Minibinder substitutions against a bacterial cupin

The target is a bacterial cupin, possibly one domain of a larger protein. Its binding site spans strands, loops and helical segments, mixing aromatic and other nonpolar side chains with charged ones.

Target sequence: MPDWRRRLGLEAHPEGGFFRRTYTSPHVTHTAGGPRPTATSIHYLLTRDEPRGRLHRNRSDILHFLLDGGPVEYVTVTSDGVLERVTLRAGDRHFLAVPGQVWKASQLVGDATHALVAEVVTPGFDYADHRFAVGEDFAHLPALRAELAPFLP

Starting minibinder, 70 residues: MGPPKTPEERESAEDQLAEAEDMYRAYKRRIEEAARRPLSPLDEAQDEIDRAVLRFLERQIERLRRRLAQ

Here is the predicted structure of the unmutated complex.
Amino acid sequence: MPDWRRRLGLEAHPEGGFFRRTYTSPHVTHTAGGPRPTATSIHYLLTRDEPRGRLHRNRSDILHFLLDGGPVEYVTVTSDGVLERVTLRAGDRHFLAVPGQVWKASQLVGDATHALVAEVVTPGFDYADHRFAVGEDFAHLPALRAELAPFLP
Amino acid sequence: MGPPKTPEERESAEDQLAEAEDMYRAYKRRIEEAARRPLSPLDEAQDEIDRAVLRFLERQIERLRRRLAQ
Repeated sequence: MPDWRRRLGLEAHPEGGFFRRTYTSPHVTHTAGGPRPTATSIHYLLTRDEPRGRLHRNRSDILHFLLDGGPVEYVTVTSDGVLERVTLRAGDRHFLAVPGQVWKASQLVGDATHALVAEVVTPGFDYADHRFAVGEDFAHLPALRAELAPFLP
Repeated sequence: MGPPKTPEERESAEDQLAEAEDMYRAYKRRIEEAARRPLSPLDEAQDEIDRAVLRFLERQIERLRRRLAQ
């Protein structure tokens, strides 16, 4: 396994895993939450010691590009409670777009030792747009809540 | 993680410290705003996780500051 954490200067993320911001556009767009860069990006790394990204939601779209390792599974949930699973796998699928307001989590699957992903957020990332899920978000859908338990607090 | 060995590693650690500090300020503000009003059960659950994130960030900031002070 390459030492991506050291090579790319990645630090622990509250979602789990490790990250570093790689780009903040100087161009600005206006949103309901105020002005935002048109785009921001990070490198995001899951490892065996940190194999899951917690379930969270952003007002903006998040584009995911598998750069190395995998397979990594993304779990998404729409506001209507529709759960989907998509696996990024080298040589097979390298891209996933998660639209704004859709819950997203991730995990290493199979024999994966790591997954290095570039994530682009557009309009650009602001912490005011981000929210971690809690079990209460799914109180009315207990089967779904149980399925999501590995990605909840 | 030892002290930065190159100017590039130092800049990366400094960028990460600044990012963690920005995140800390955002979560601190959310917690302070929530403290000013009654909370629904969902808001209470969200406040609990926000406080956990704040504690995580405190440890991360301290670690990065120690690394950069070496």

The binder's first helix lies along target G9, F19, R20, R21 and Y127. Its second runs from target E136 and V134, past F132 and P14, to E11. All structures and outcomes here, whether gains, losses or ties, are computed estimates rather than measurements. Each trial is compared with the parent, the best design so far.

1. M to W at position 23 produces far looser predicted binding than the parent's. Binder M23, in the first helix, rests against target P14 and Y127. The variant cannot be placed reliably on the target, which suggests that a rigid double ring does not fit where flexible methionine does. M23 stays.

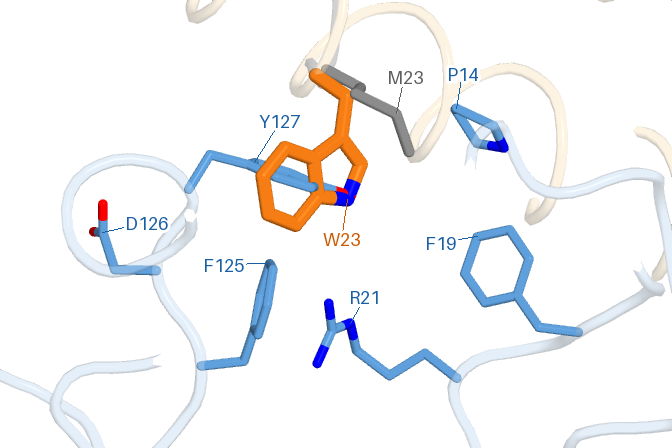
M to W at position 23, overlaid on the parent's pose near target P14 and Y127, with the old side chain gray, the new one orange and target residues blue. These views use one predicted model apiece and draw its polar contacts as dashes; the text follows the consensus of the predictions, so the two can differ.

2. Given Q to E at position 16, the variant is expected to fall short of the parent. Binder Q16 hydrogen bonds to the backbone of target G9 and F19. Glutamate loses both bonds and brings negative charge beside target E11, so a missing donor and repulsion probably both contribute. Q16 stays.

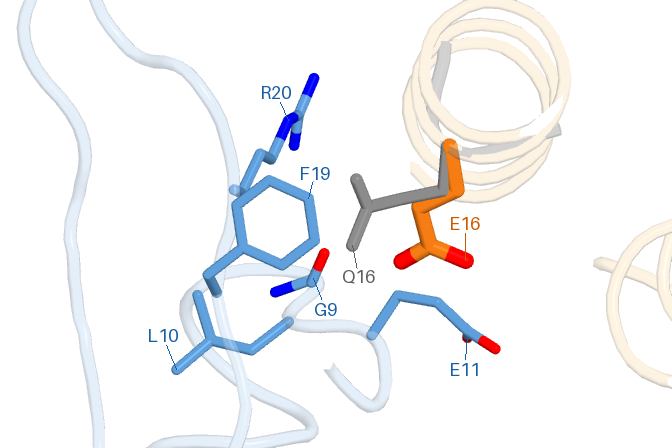
Q to E at position 16, with target G9, E11 and F19.

3. L to R at position 42 with V to W at position 53 is predicted to make the binder stick much less tightly. In the parent's second helix, L42 lies against target E136 and D137, and V53 against P14 and F132. No dependable complex emerges. Arginine might suit the acidic pair and tryptophan might crowd its neighbours, but their effects cannot be separated. Neither is kept.

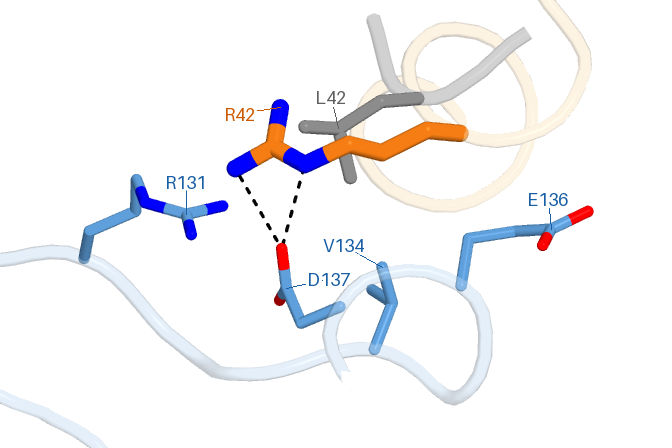
L to R at position 42, with target E136 and D137.

4. For Q to Y at position 46, we'd expect binding to be much weaker than the parent's. Binder Q46 sits against target R131. Tyrosine can stack with arginine, but this variant has no convincing bound arrangement, perhaps because the ring lacks room. Q46 stays.

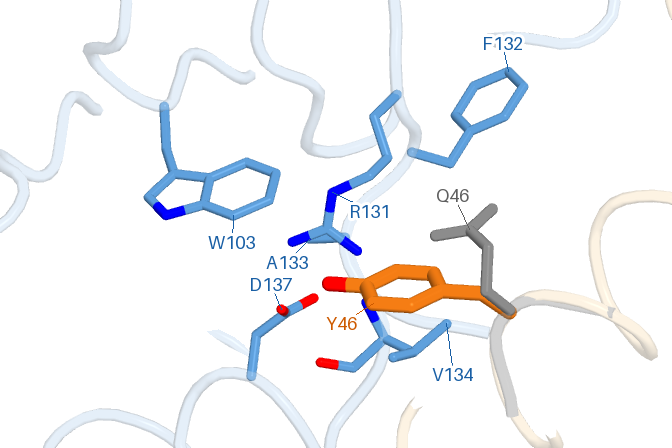
Q to Y at position 46, overlaid on the parent's pose near target R131 and F132.

5. The likely effect of Q to Y at position 16 with Q to S at position 60 is that predicted binding gets much weaker. Both binder glutamines hydrogen bond to target backbone, Q16 at G9 and F19, and Q60 at A12. A bulky ring and a short serine may each fail to replace these bonds, though the variant's placement is uncertain. Both are dropped.

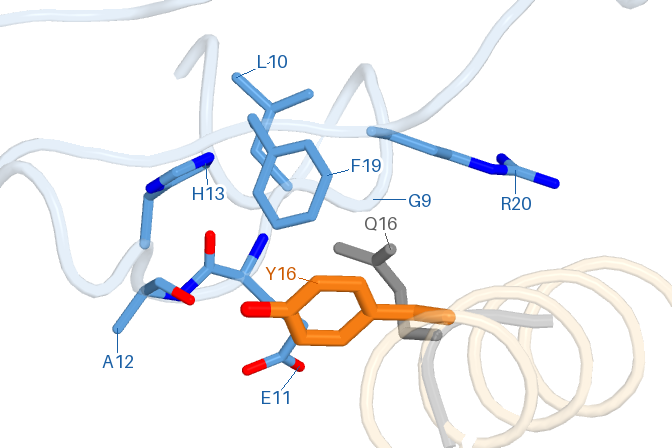
Q to Y at position 16, overlaid on the parent's pose near target G9, E11 and F19.

6. For L to F at position 42, the predicted binding outlook is strongly negative. Leucine fits against target E136 and D137, whereas phenylalanine leaves the binder without a well-defined position. A larger side chain may be hard to accommodate here, which would also fit trial 3. L42 stays.

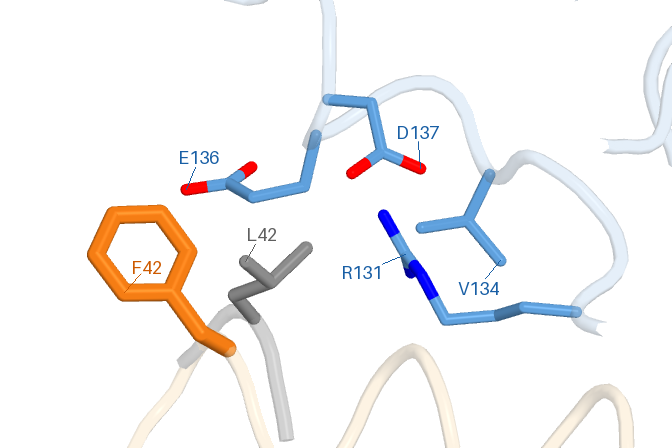
L to F at position 42, overlaid on the parent's pose near target E136 and D137.

7. E to P at position 19 with A to L at position 26 produces far looser modelled binding. Binder E19 forms a salt bridge with target R21 and a hydrogen bond with Y127, which binder A26 also touches. The variant does not dock reliably. Proline could disrupt the helix and leucine could crowd target Y127, but neither is tested alone. Both are dropped.

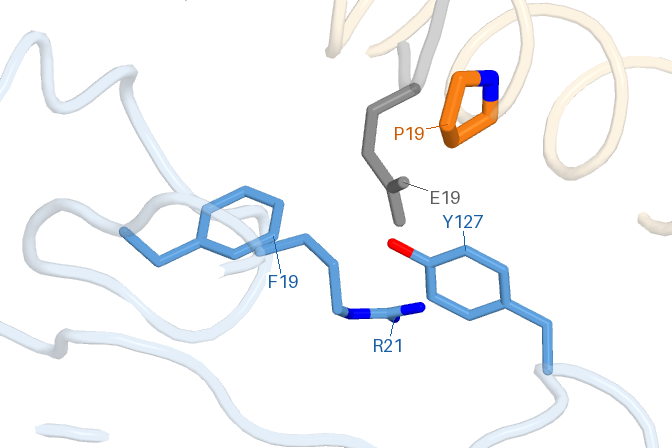
E to P at position 19, with target F19, R21 and Y127.

8. Given S to A at position 12, the variant is expected to surpass the parent by a wide margin. Serine hydrogen bonds to target R20 and the backbone of G9, while alanine only grazes them. Binder Q60 gains contact with target E11, but the contacts hardly explain the result. Alanine's greater preference for helices may help. This variant becomes the parent.

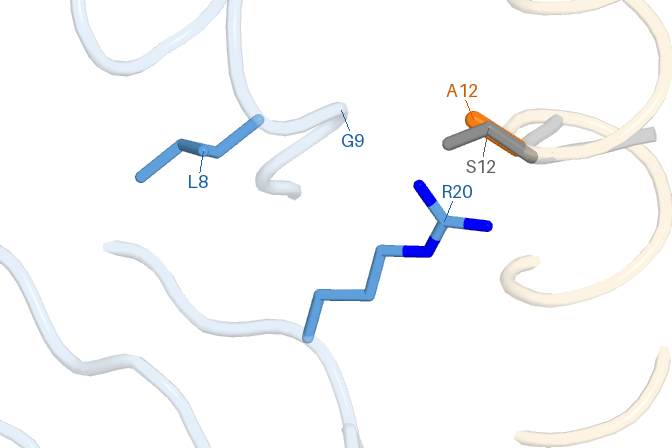
S to A at position 12, with target G9 and R20.

9. Put simply, M to Y at position 23 is predicted to make the binder stick less tightly. Tyrosine keeps contact with target P14 and Y127 and adds a hydrogen bond to H13, so the contacts alone do not account for the loss. Together with trial 1, this suggests a poor fit for large aromatic rings. M23 stays.

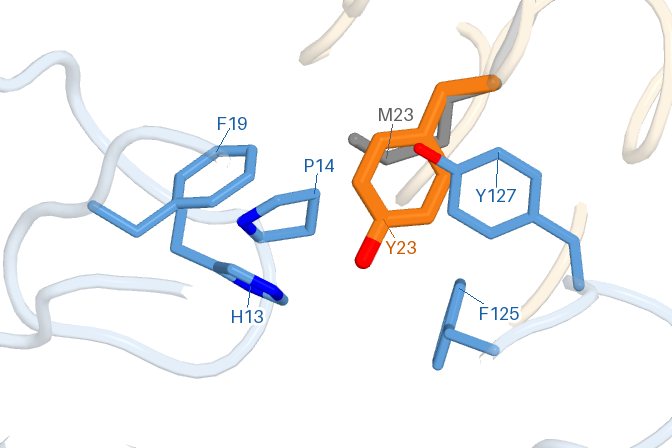
M to Y at position 23, with target H13, P14 and Y127.

10. For E to Q at position 19, binding is expected to be weaker than the parent's. Glutamine still touches target F19 but loses the salt bridge to R21 and the hydrogen bond to Y127. Since the shape hardly changes, losing both without replacement is the likely cost. E19 stays.

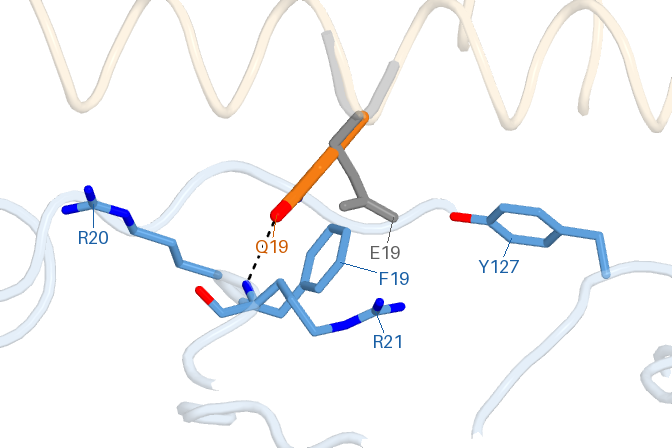
E to Q at position 19, with target F19, R21 and Y127.

11. The predicted effect of L to F at position 57 is that binding gets neither stronger nor weaker. The ring reaches from the second helix onto target P14, which leucine only brushes. However, binder M23 trades target P14 and Y127 for F125, and other contacts with Y127 rearrange, so gains and losses may cancel. L57 stays.

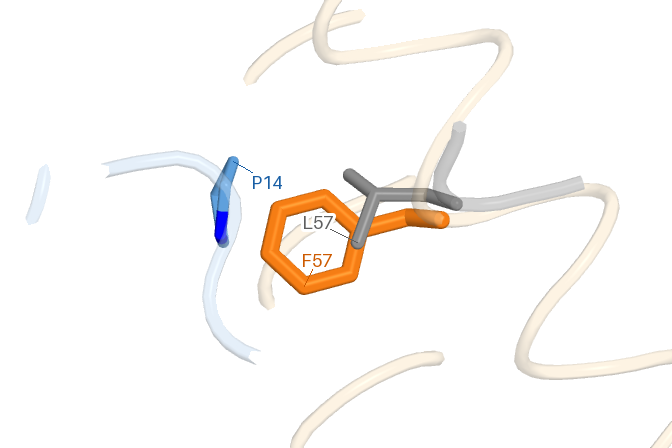
L to F at position 57, with target P14.

12. For E to H at position 19, the predicted binding outlook is neutral. Histidine gives up the salt bridge to target R21 but still touches F19, and it both leans on and hydrogen bonds to Y127. That may supply the compensation glutamine lacks, although binder A26 loses contact with Y127. E19 stays.

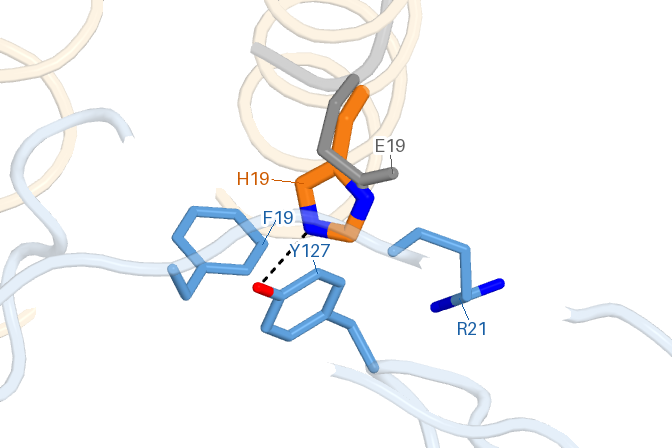
E to H at position 19, with target F19, R21 and Y127.

13. D to R at position 22 produces tighter predicted binding than the parent's. Binder D22 has no lasting contact with the target, and arginine sits near target R21, a like charge, so the contacts do not explain the gain. Arginine's better helix propensity is one possibility. R22 is carried forward.

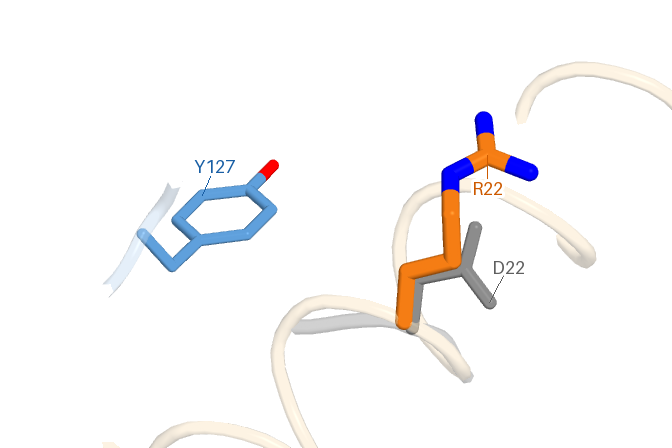
D to R at position 22, with target Y127.

14. Given Q to Y at position 46 on this newer parent, the variant is expected to fall far short. Glutamine now hydrogen bonds to target R131, and tyrosine again yields no trustworthy complex. The repeat points to a local problem of fit. Q46 stays.

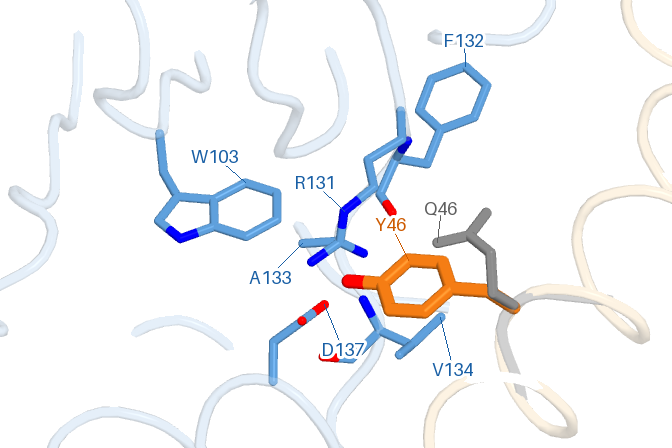
Q to Y at position 46, overlaid on the parent's pose near target R131 and V134.

15. Y to R at position 27 with F to V at position 56 is predicted to make the binder stick much less tightly. Binder Y27 only skims target H130 and F132, while F56 covers target A12, H13 and P14. The variant has no settled placement. New charge near target F132 or a β-branched residue in the helix could each hurt, but the pair does not show which. Both are dropped.

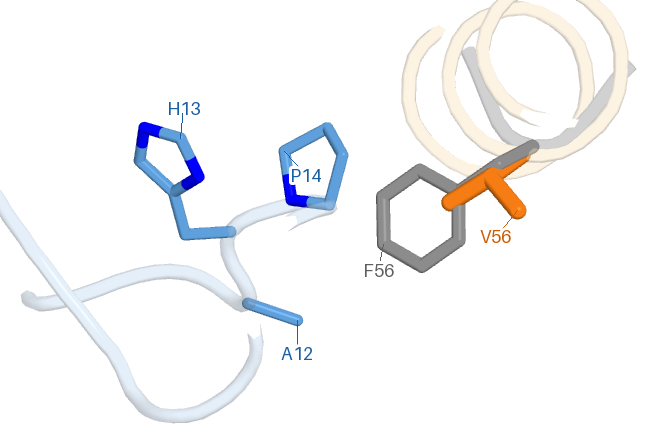
F to V at position 56, overlaid on the parent's pose near target A12, H13 and P14.

16. For Q to N at position 16 with Y to L at position 27, binding is expected to be stronger than the parent's. The shorter amide keeps the backbone bond to target G9 but loses that to F19, while leucine settles against the ring of target Y127. Binder A12 now rests on target G9 and R20, and binder E19 adds packing with R21 while losing its bond to Y127. Neither substitution can be credited alone, and both are carried forward.

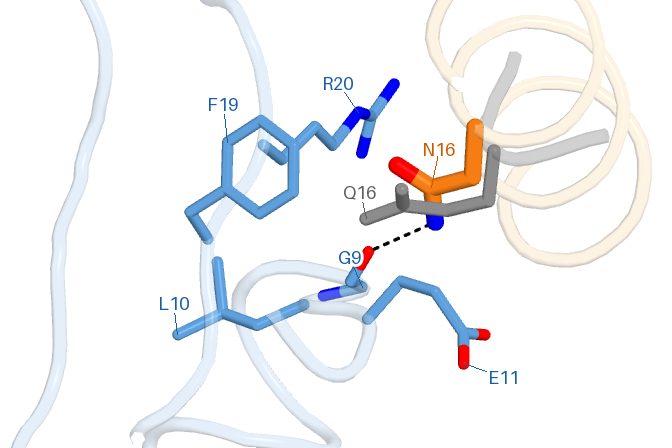
Q to N at position 16, with target G9, E11 and F19.

17. The predicted effect of F to K at position 56 is that binding stays about the same. Lysine gives up the ring's contacts with target A12, H13 and P14, while binder Q46 gains packing against target R131. The ring therefore seems dispensable here, and its loss alone probably does not explain trial 15. F56 stays.

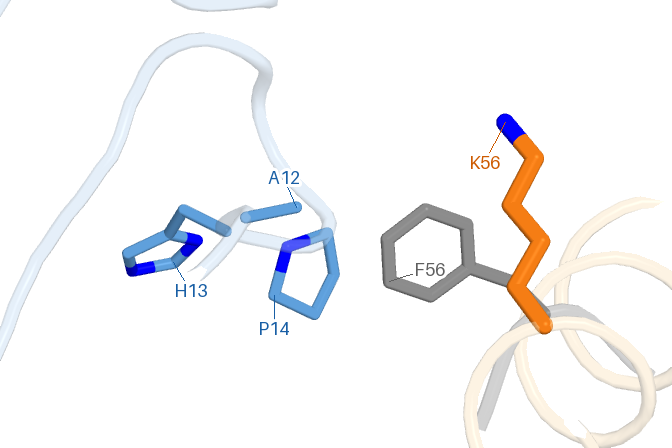
F to K at position 56, with target A12, H13 and P14.

The best design overall comes from trial 16 and is predicted to bind far better than the start. It carries S to A at position 12, Q to N at position 16, D to R at position 22 and Y to L at position 27.

Final sequence: MGPPKTPEEREAAEDNLAEAERMYRALKRRIEEAARRPLSPLDEAQDEIDRAVLRFLERQIERLRRRLAQ

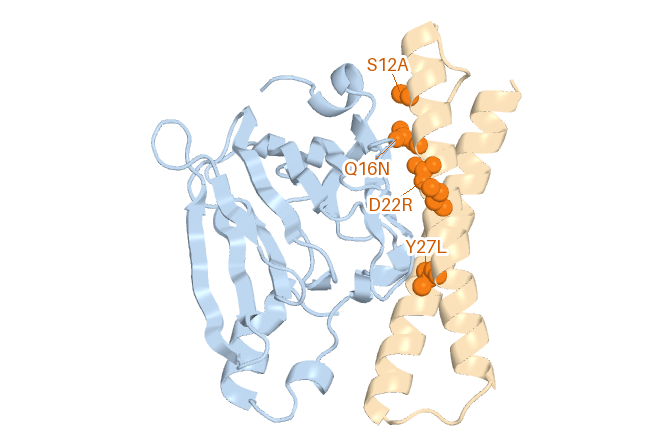
The whole final complex, with the target pale blue, the binder pale orange and side chains that differ from the start as orange spheres.

On the binder's first helix, the predictions favor nonaromatic, nonpolar side chains around target Y127: M23, A26 and L27, the last tested only alongside N16. They also favor a neutral amide at position 16 for the target backbone, and glutamate or histidine at 19. Binder A12 and R22 help for reasons the contacts leave unclear.

On the second helix, the predictions favor L42 against target E136 and D137, and Q46 beside target R131. Binder A45, I49 and V53 cover the target's nonpolar P14, F132 and V134, Q60 bonds to its backbone, and D15 (from the first helix) and R63 pair with its R20 and E11, though none of these is varied alone. Position 56 tolerates lysine and 57 phenylalanine. The substitutions to avoid are aromatic rings at 23, 42 and 46, negative charge at 16 and glutamine at 19.